# Side-chain substitutions in a nanobody directed at a RelE/ParE toxin

The target was a type II toxin-antitoxin system RelE/ParE family toxin from Bacteroidota, possibly a single domain of the protein.

Target sequence: MEVRFRNIYLEKLFQGIEIKKKPLYSEETVIGFKKAIIKIAMADNSVQLRKLKSLHFEALKGNRQGQYSIRVNKKYRLIFTFEQTQIVISEVVMIEELSNHYK

Starting nanobody (VHH), numbered sequentially along the chain: QVQLQESGGGLVQAGGSLRLSCAASGNTVNYFYSGWYRQAPGKEREFVASIWSFGSAFYADSVKGRFTISRDNAKNTVYLQMNSLKPEDTAVYYCAVLALFSYGSLTVKYYWGQGTQVTVSS

Predicted complex (target, then binder):
Amino acid sequence: MEVRFRNIYLEKLFQGIEIKKKPLYSEETVIGFKKAIIKIAMADNSVQLRKLKSLHFEALKGNRQGQYSIRVNKKYRLIFTFEQTQIVISEVVMIEELSNHYK
Amino acid sequence: QVQLQESGGGLVQAGGSLRLSCAASGNTVNYFYSGWYRQAPGKEREFVASIWSFGSAFYADSVKGRFTISRDNAKNTVYLQMNSLKPEDTAVYYCAVLALFSYGSLTVKYYWGQGTQVTVSS
């Protein structure tokens, strides 16, 4: 799947661009975040992503309905949405948040 | 976009060595991840090795200590050195890369090569 970022901090973090402010995440969490993005990008579609049991894929409820999560580590989950392109009927993953809250 | 060209496959005797190459071409900001996968007849494609832009390399348990992945950034080429080859290493080997594009915002896409045949005779 194609991956894009709504969160500019996470976009810079993924690229390894220096962030002049205090780091929000440990090095271990940053590595886990990068690994999670790669697994999303390599999945053909959301169905294949859901089959990866180690990711603990969840559809979120309540005020987060329409959002999804996968596990990064013991503390963090990556929050994202699915979008479709106008030209190709394919899923695009939009990265929203790296969160330490239960959804 | 991105095109991948694998080379270096062929027929080799058990205990022998081969070096696979994957040359990447196209317009991109960065090649963030490069990897090798393999598929034997009648089996699913399986992970072999990967190398990340931050320098870490990872291997499947079945190839640890025998295979080494490396990258030449100047040539945009990733290599797989395969030593102590076994008949069970016989497969089509696929290169994969994760490419980054910037068109106002970052887009992440991955690409597959066409594959190269490796045959290990007993």

All structures and outcomes described here are computational predictions, and none has been checked by experiment.

## CDR3 and CDR1 against the target's strand and helices

The first variant carried L106N in CDR3. The original leucine lay against target residues F5, E11 and Q15, and its backbone formed a hydrogen bond with E11. The binder bearing L106N was predicted to underperform the starting sequence, which remained the working design. It could not be placed reliably on the target, so its contacts were unknown. A polar amide was probably a poor replacement for leucine beside the ring of F5.

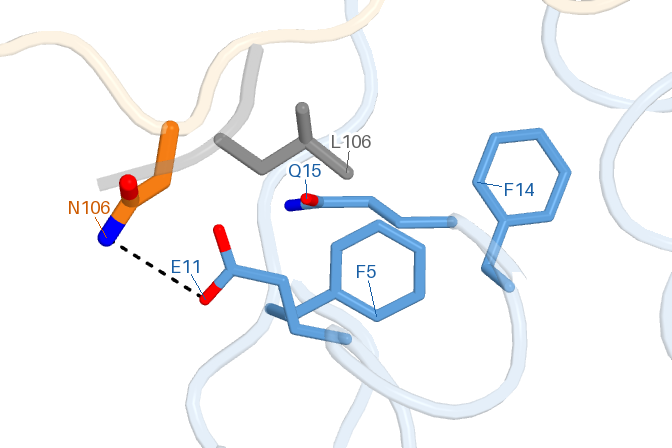
L106N near target F5, E11, F14 and Q15; in all close-ups the old side chain is gray, the new one orange and the target's residues blue. Only one of the repeated predictions is pictured each time, with dashes for its possible hydrogen bonds; the text goes by what most predictions agree on, which may be fewer bonds.

In CDR1, Y33F removed the hydroxyl from a tyrosine that rested on I38, in a target helix. The substitution registered as probably neutral for predicted affinity and was not adopted. Phenylalanine kept the contact with I38, suggesting that the hydroxyl added little.

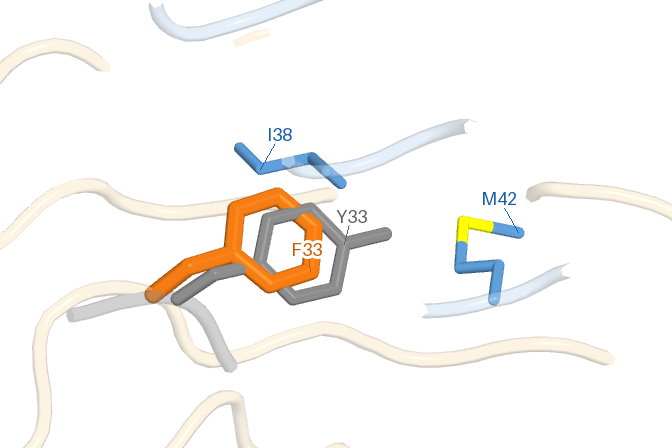
Y33F beside target I38 and M42.

V108N altered a CDR3 valine that touched target V3 and F14 and was hydrogen-bonded, backbone to backbone, to the strand at V3. Put simply, the nanobody was expected to hold the target far less tightly, and valine stayed. No dependable binding geometry emerged. Valine favors extended backbones and suits nonpolar neighbors, so asparagine may have undermined both the strand pairing and the packing.

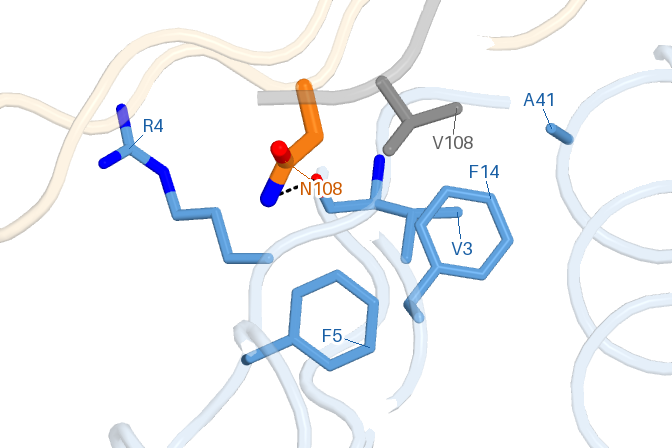
V108N with target V3, R4, F5, F14 and A41.

L98W enlarged a CDR3 residue that contacted target I38. Relative to the working design, predicted binding deteriorated, and leucine was retained. The variant's position on the target was uncertain, but a plausible explanation was that the indole ring needed more room than was available against the helix.

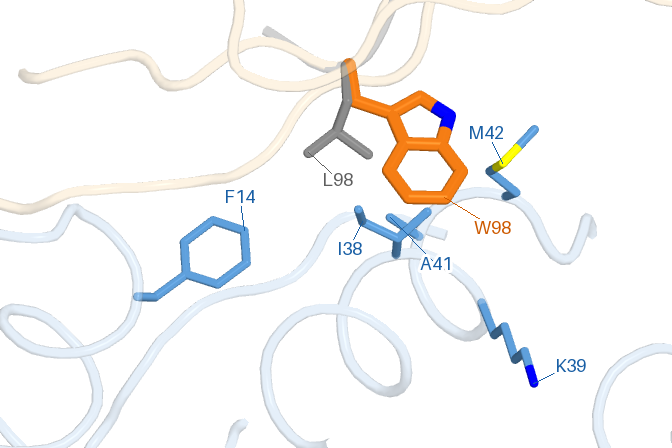
L98W, superimposed on the earlier design's pose, with target F14, I38, K39, A41 and M42.

## The two flanks of the CDR3 contact

Y110T replaced a CDR3 tyrosine that lay over target A41 and M42, at the end of a helix. This binder outperformed the working design by a wide margin in the predictions and took its place. Threonine still touched M42 and formed a hydrogen bond to the backbone of A41, while binder L98 gained contacts with both residues. Helix ends often leave carbonyls free to accept hydrogen bonds, so the gain may have come from satisfying one, together with closer packing once the ring was gone.

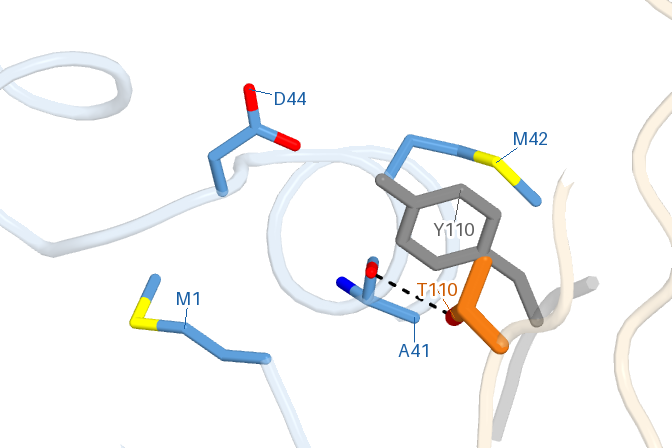
Y110T with target M1, A41, M42 and D44.

L106V shortened the leucine that met target F5, E11 and Q15. The model indicated a loss of affinity, and the substitution was discarded. Valine preserved those contacts and the backbone hydrogen bond to E11, and binder L100 newly reached target F14. The contacts therefore did not explain the loss, although a shorter side chain, branched nearer the backbone, may have filled the site less well.

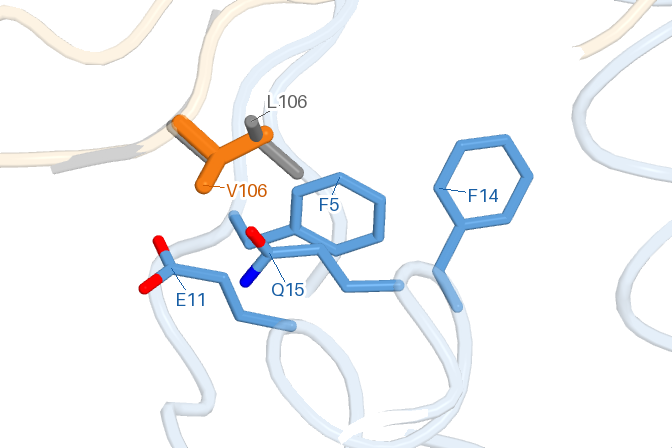
L106V among target F5, E11, F14 and Q15.

Next door, S105R replaced a serine that only grazed target E11. The nanobody was predicted to bind more tightly, and this variant became the working design. Arginine formed a salt bridge with E11, lay along I8 and E11, and hydrogen-bonded to the backbone of F5. Its reach and charge suited this acidic spot, although the comparison with serine did not establish that any of these interactions was required.

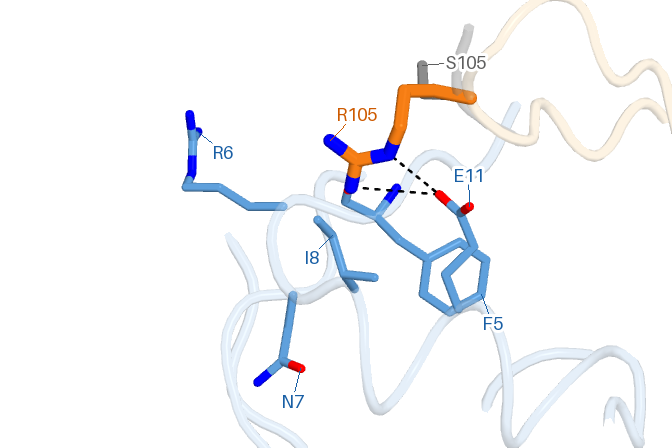
S105R with target F5, R6, N7, I8 and E11.

L106T put a small hydroxyl-bearing residue in place of the leucine adjoining target F5, E11 and Q15. Computed binding declined against the working design, so leucine again stayed. Threonine kept the backbone hydrogen bond and added hydrogen bonds to E11 and Q15, but no longer touched F5. Binder L100 gained target F14, while binder R105 lost target I8. The added polar interactions apparently could not make up for leucine's nonpolar fit.

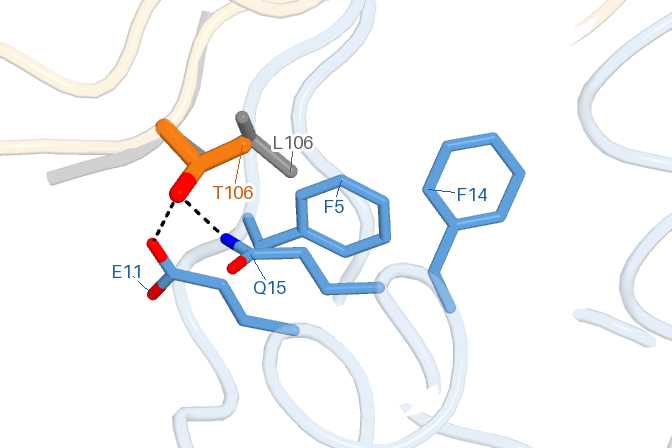
L106T with target F5, E11, F14 and Q15.

T110R exchanged the threonine that bonded to the backbone of target A41 and touched M42. The binder bearing it was predicted to surpass the working design and was carried forward. Arginine maintained the packing on M42, hydrogen-bonded to that residue's backbone instead, and formed a salt bridge with target D44. Binder A96 lost its packing against M42. Arginine probably did threonine's job at the helix end while also reaching a complementary charge in the following loop.

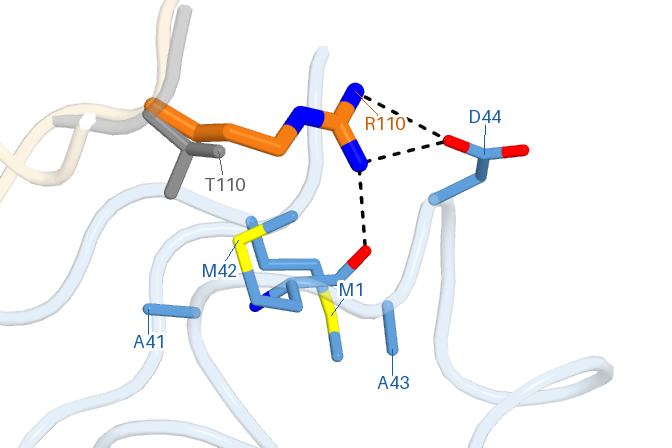
T110R with target M1, A41, M42, A43 and D44.

K109R changed a CDR3 lysine that, in the working design, rested against target E2. No appreciable shift in affinity was predicted, and lysine was kept. Arginine retained the contact and made a salt bridge with E2, but also came close to the positive charge of target R4. Attraction and repulsion may have roughly cancelled.

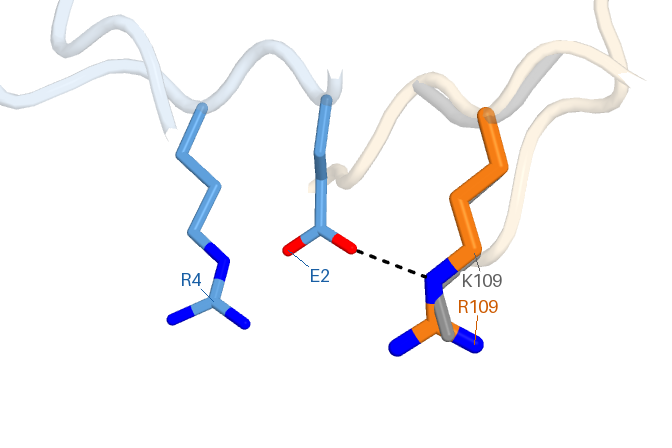
K109R near target E2 and R4.

R105T removed the arginine that engaged target I8, E11 and the backbone of F5. The nanobody was expected to bind about as tightly as before, and the working design kept R105. Threonine made none of those interactions and merely brushed target R4. The salt bridge thus appeared dispensable in this background, and the contacts alone could not explain why arginine had improved on serine yet was matched by threonine.

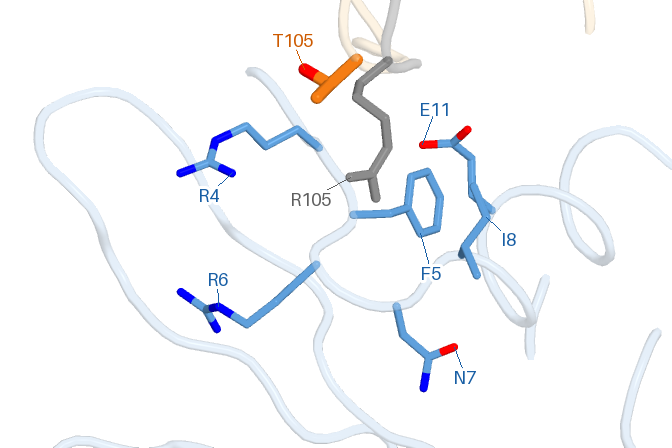
R105T with target R4, F5, R6, N7, I8 and E11.

L106Y introduced an aromatic ring where leucine now touched target F5, E11, F14 and Q15. Modelled binding weakened, and the variant was set aside. Tyrosine held on to E11 and Q15, including the backbone hydrogen bond, but contacted neither phenylalanine. Binder R105 lost its contact with I8 and its salt bridge with E11, and binder F32 parted from target K34. Together with the asparagine, valine and threonine variants, this suggested a site that favored leucine's size and shape as well as its hydrophobicity.

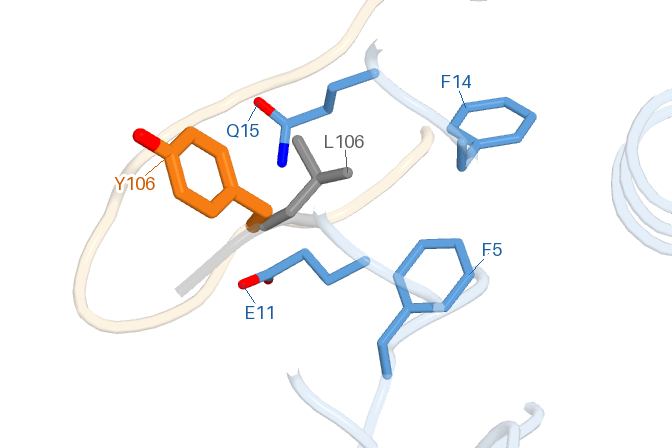
L106Y among target F5, E11, F14 and Q15.

## The target helix from K34 to M42 and its adjoining loop

Y33W enlarged the CDR1 tyrosine, which by this stage lay on both target I38 and M42. The resulting binder fell short of the working design in the predictions and was not kept. Tryptophan reached the same residues, but binder F32, W52 and R105 lost their contacts with target K34, K35 and I8, respectively. The larger ring may have shifted the nanobody enough to loosen packing elsewhere.

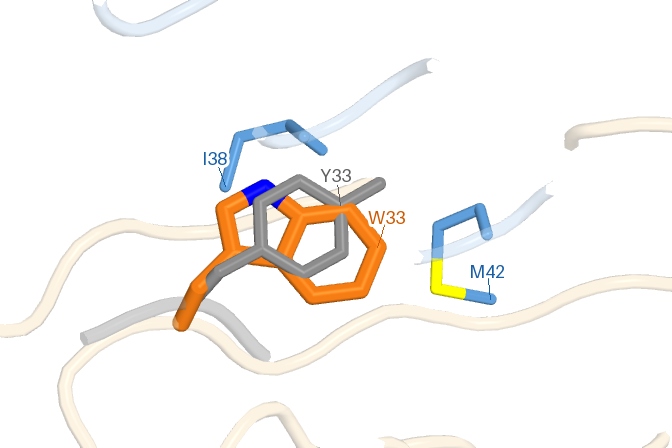
Y33W against target I38 and M42.

In CDR2, W52R replaced a tryptophan that spanned target K34, K35 and I38. The change was scored as having little effect on predicted affinity, and tryptophan remained. Arginine packed only against I38 and brought its positive charge near K35. That neither the lost packing nor the repulsion carried a clear cost suggested a permissive position, perhaps exposed to solvent.

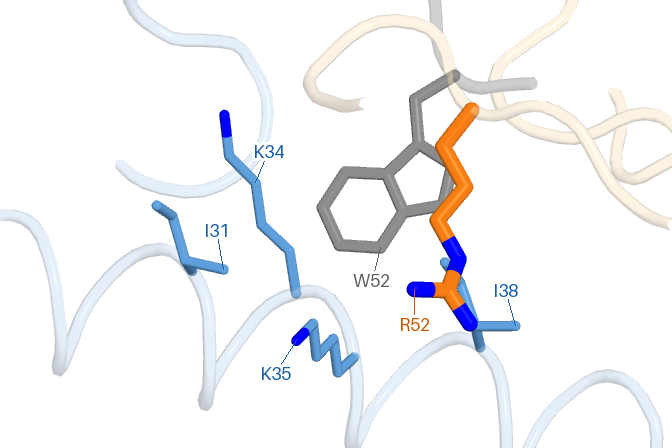
W52R with target I31, K34, K35 and I38.

R110E reversed the charge of the CDR3 arginine that bonded to the backbone of target M42 and paired with D44. The nanobody was predicted to bind much less tightly, so arginine was retained. The model found no trustworthy arrangement for the complex. Glutamate cannot normally donate a hydrogen bond to a carbonyl and would be repelled by D44, which probably made it unsuitable where threonine and arginine had both been favored.

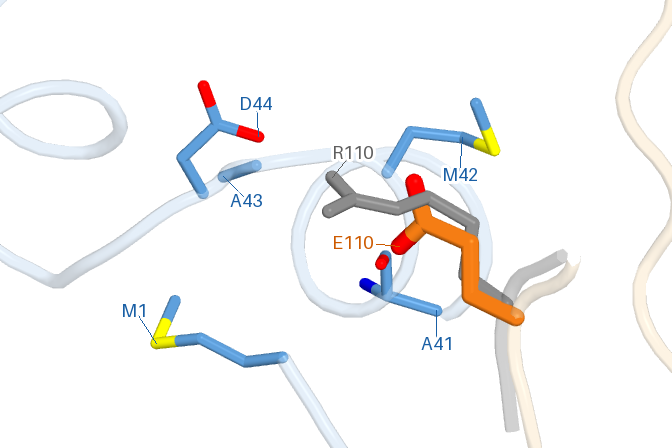
R110E, superimposed on the earlier design's pose, with target M1, A41, M42, A43 and D44.

W52L substituted a smaller aliphatic residue for the tryptophan covering target K34, K35 and I38. Predicted binding persisted essentially unchanged, and the working design stood. Leucine made only a glancing contact with I38. As with arginine, the result implied that the tryptophan contributed less than its broad footprint suggested.

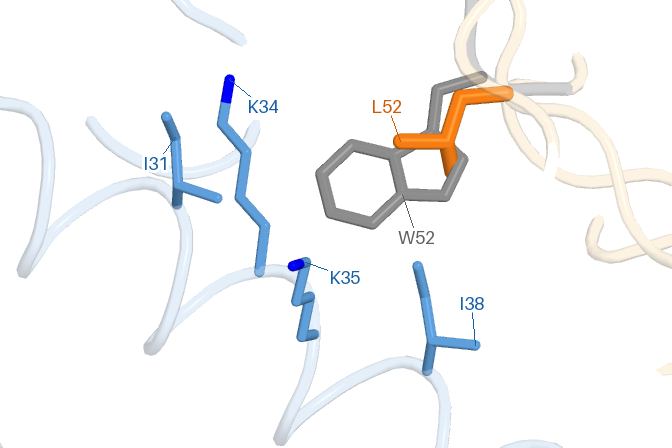
W52L with target I31, K34, K35 and I38.

Y33D placed a short acidic side chain where tyrosine met target I38 and M42. The binder bearing it was computed to perform like the working design and did not replace it. Aspartate still touched I38, though not M42. An aromatic ring was apparently unnecessary here, and the position seemed more sensitive to added bulk than to polarity.

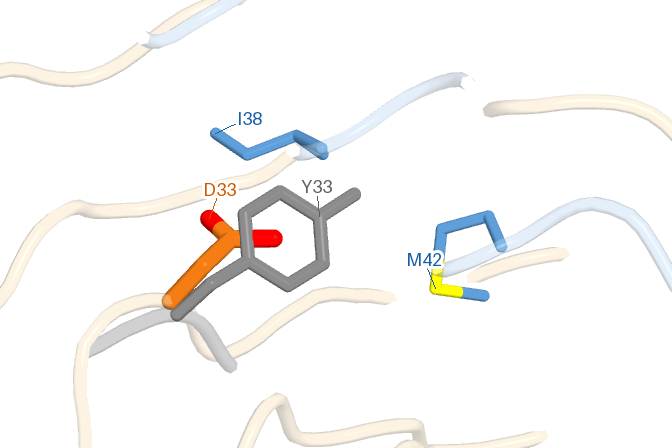
Y33D beside target I38 and M42.

A96S added a hydroxyl to an alanine at the base of CDR3 that made only marginal contact with target M42. A large loss of affinity was predicted, and alanine was kept. Serine was similarly marginal to M42, and the only contact lost was the packing of binder R105 against target E11. This hardly accounted for so large an effect. The hydroxyl may have disturbed the base of the loop, but that remained conjecture.

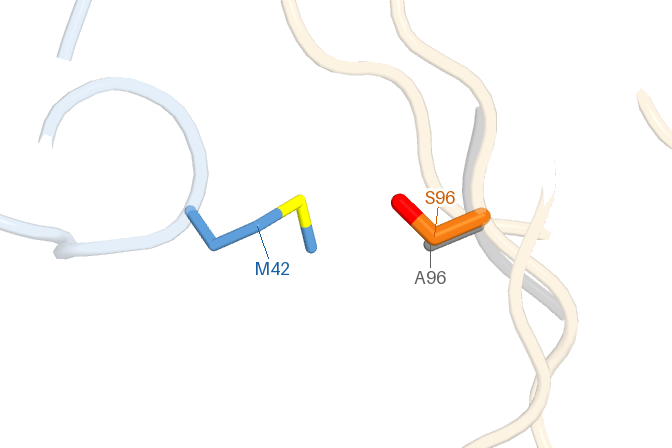
A96S near target M42.

## The resulting interface

The best design overall differed from the start by S105R and Y110R, the latter reached by way of threonine. It was predicted to bind far better than the starting nanobody, and its interface was modelled with confidence.

Final sequence: QVQLQESGGGLVQAGGSLRLSCAASGNTVNYFYSGWYRQAPGKEREFVASIWSFGSAFYADSVKGRFTISRDNAKNTVYLQMNSLKPEDTAVYYCAVLALFSYGRLTVKRYWGQGTQVTVSS

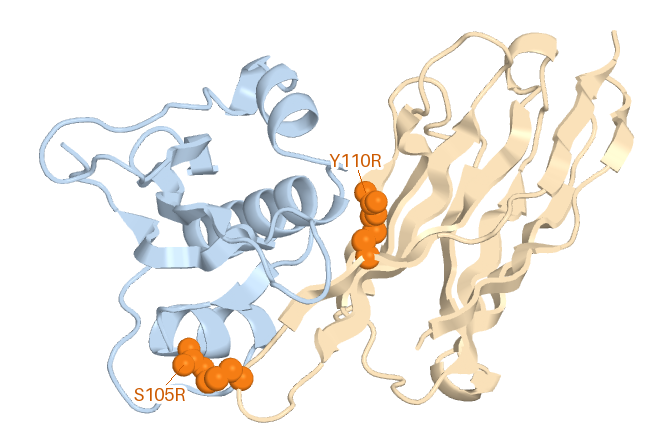
The final complex, with the target in pale blue, the binder in pale orange and the side chains that differ from the start as orange spheres.

The predictions favored an interface carried mainly by CDR3. Binder V108 paired with the target strand at V3 and packed against V3 and F14, while L106 fitted against F5, E11, F14 and Q15. Both called for aliphatic side chains, with leucine preferred at 106 over every smaller, polar or aromatic replacement tried. Binder L98 covered target I38, A41 and M42, supported around M42 by framework residues Y37 and W112, which were not varied. Position 110 was best served by a hydrogen-bond donor able to reach the backbone at the helix end, especially arginine, which also paired with target D44.

Other binder positions allowed more freedom. Arginine and threonine were comparable at 105, as were lysine and arginine at 109. Position 52 accepted arginine or leucine, and position 33 phenylalanine or aspartate. The predictions argued against tryptophan at 33 or 98, asparagine at 108 and any of the tested departures from leucine at 106. They also weighed heavily against a negative charge at 110 and against replacing the alanine at 96 with serine.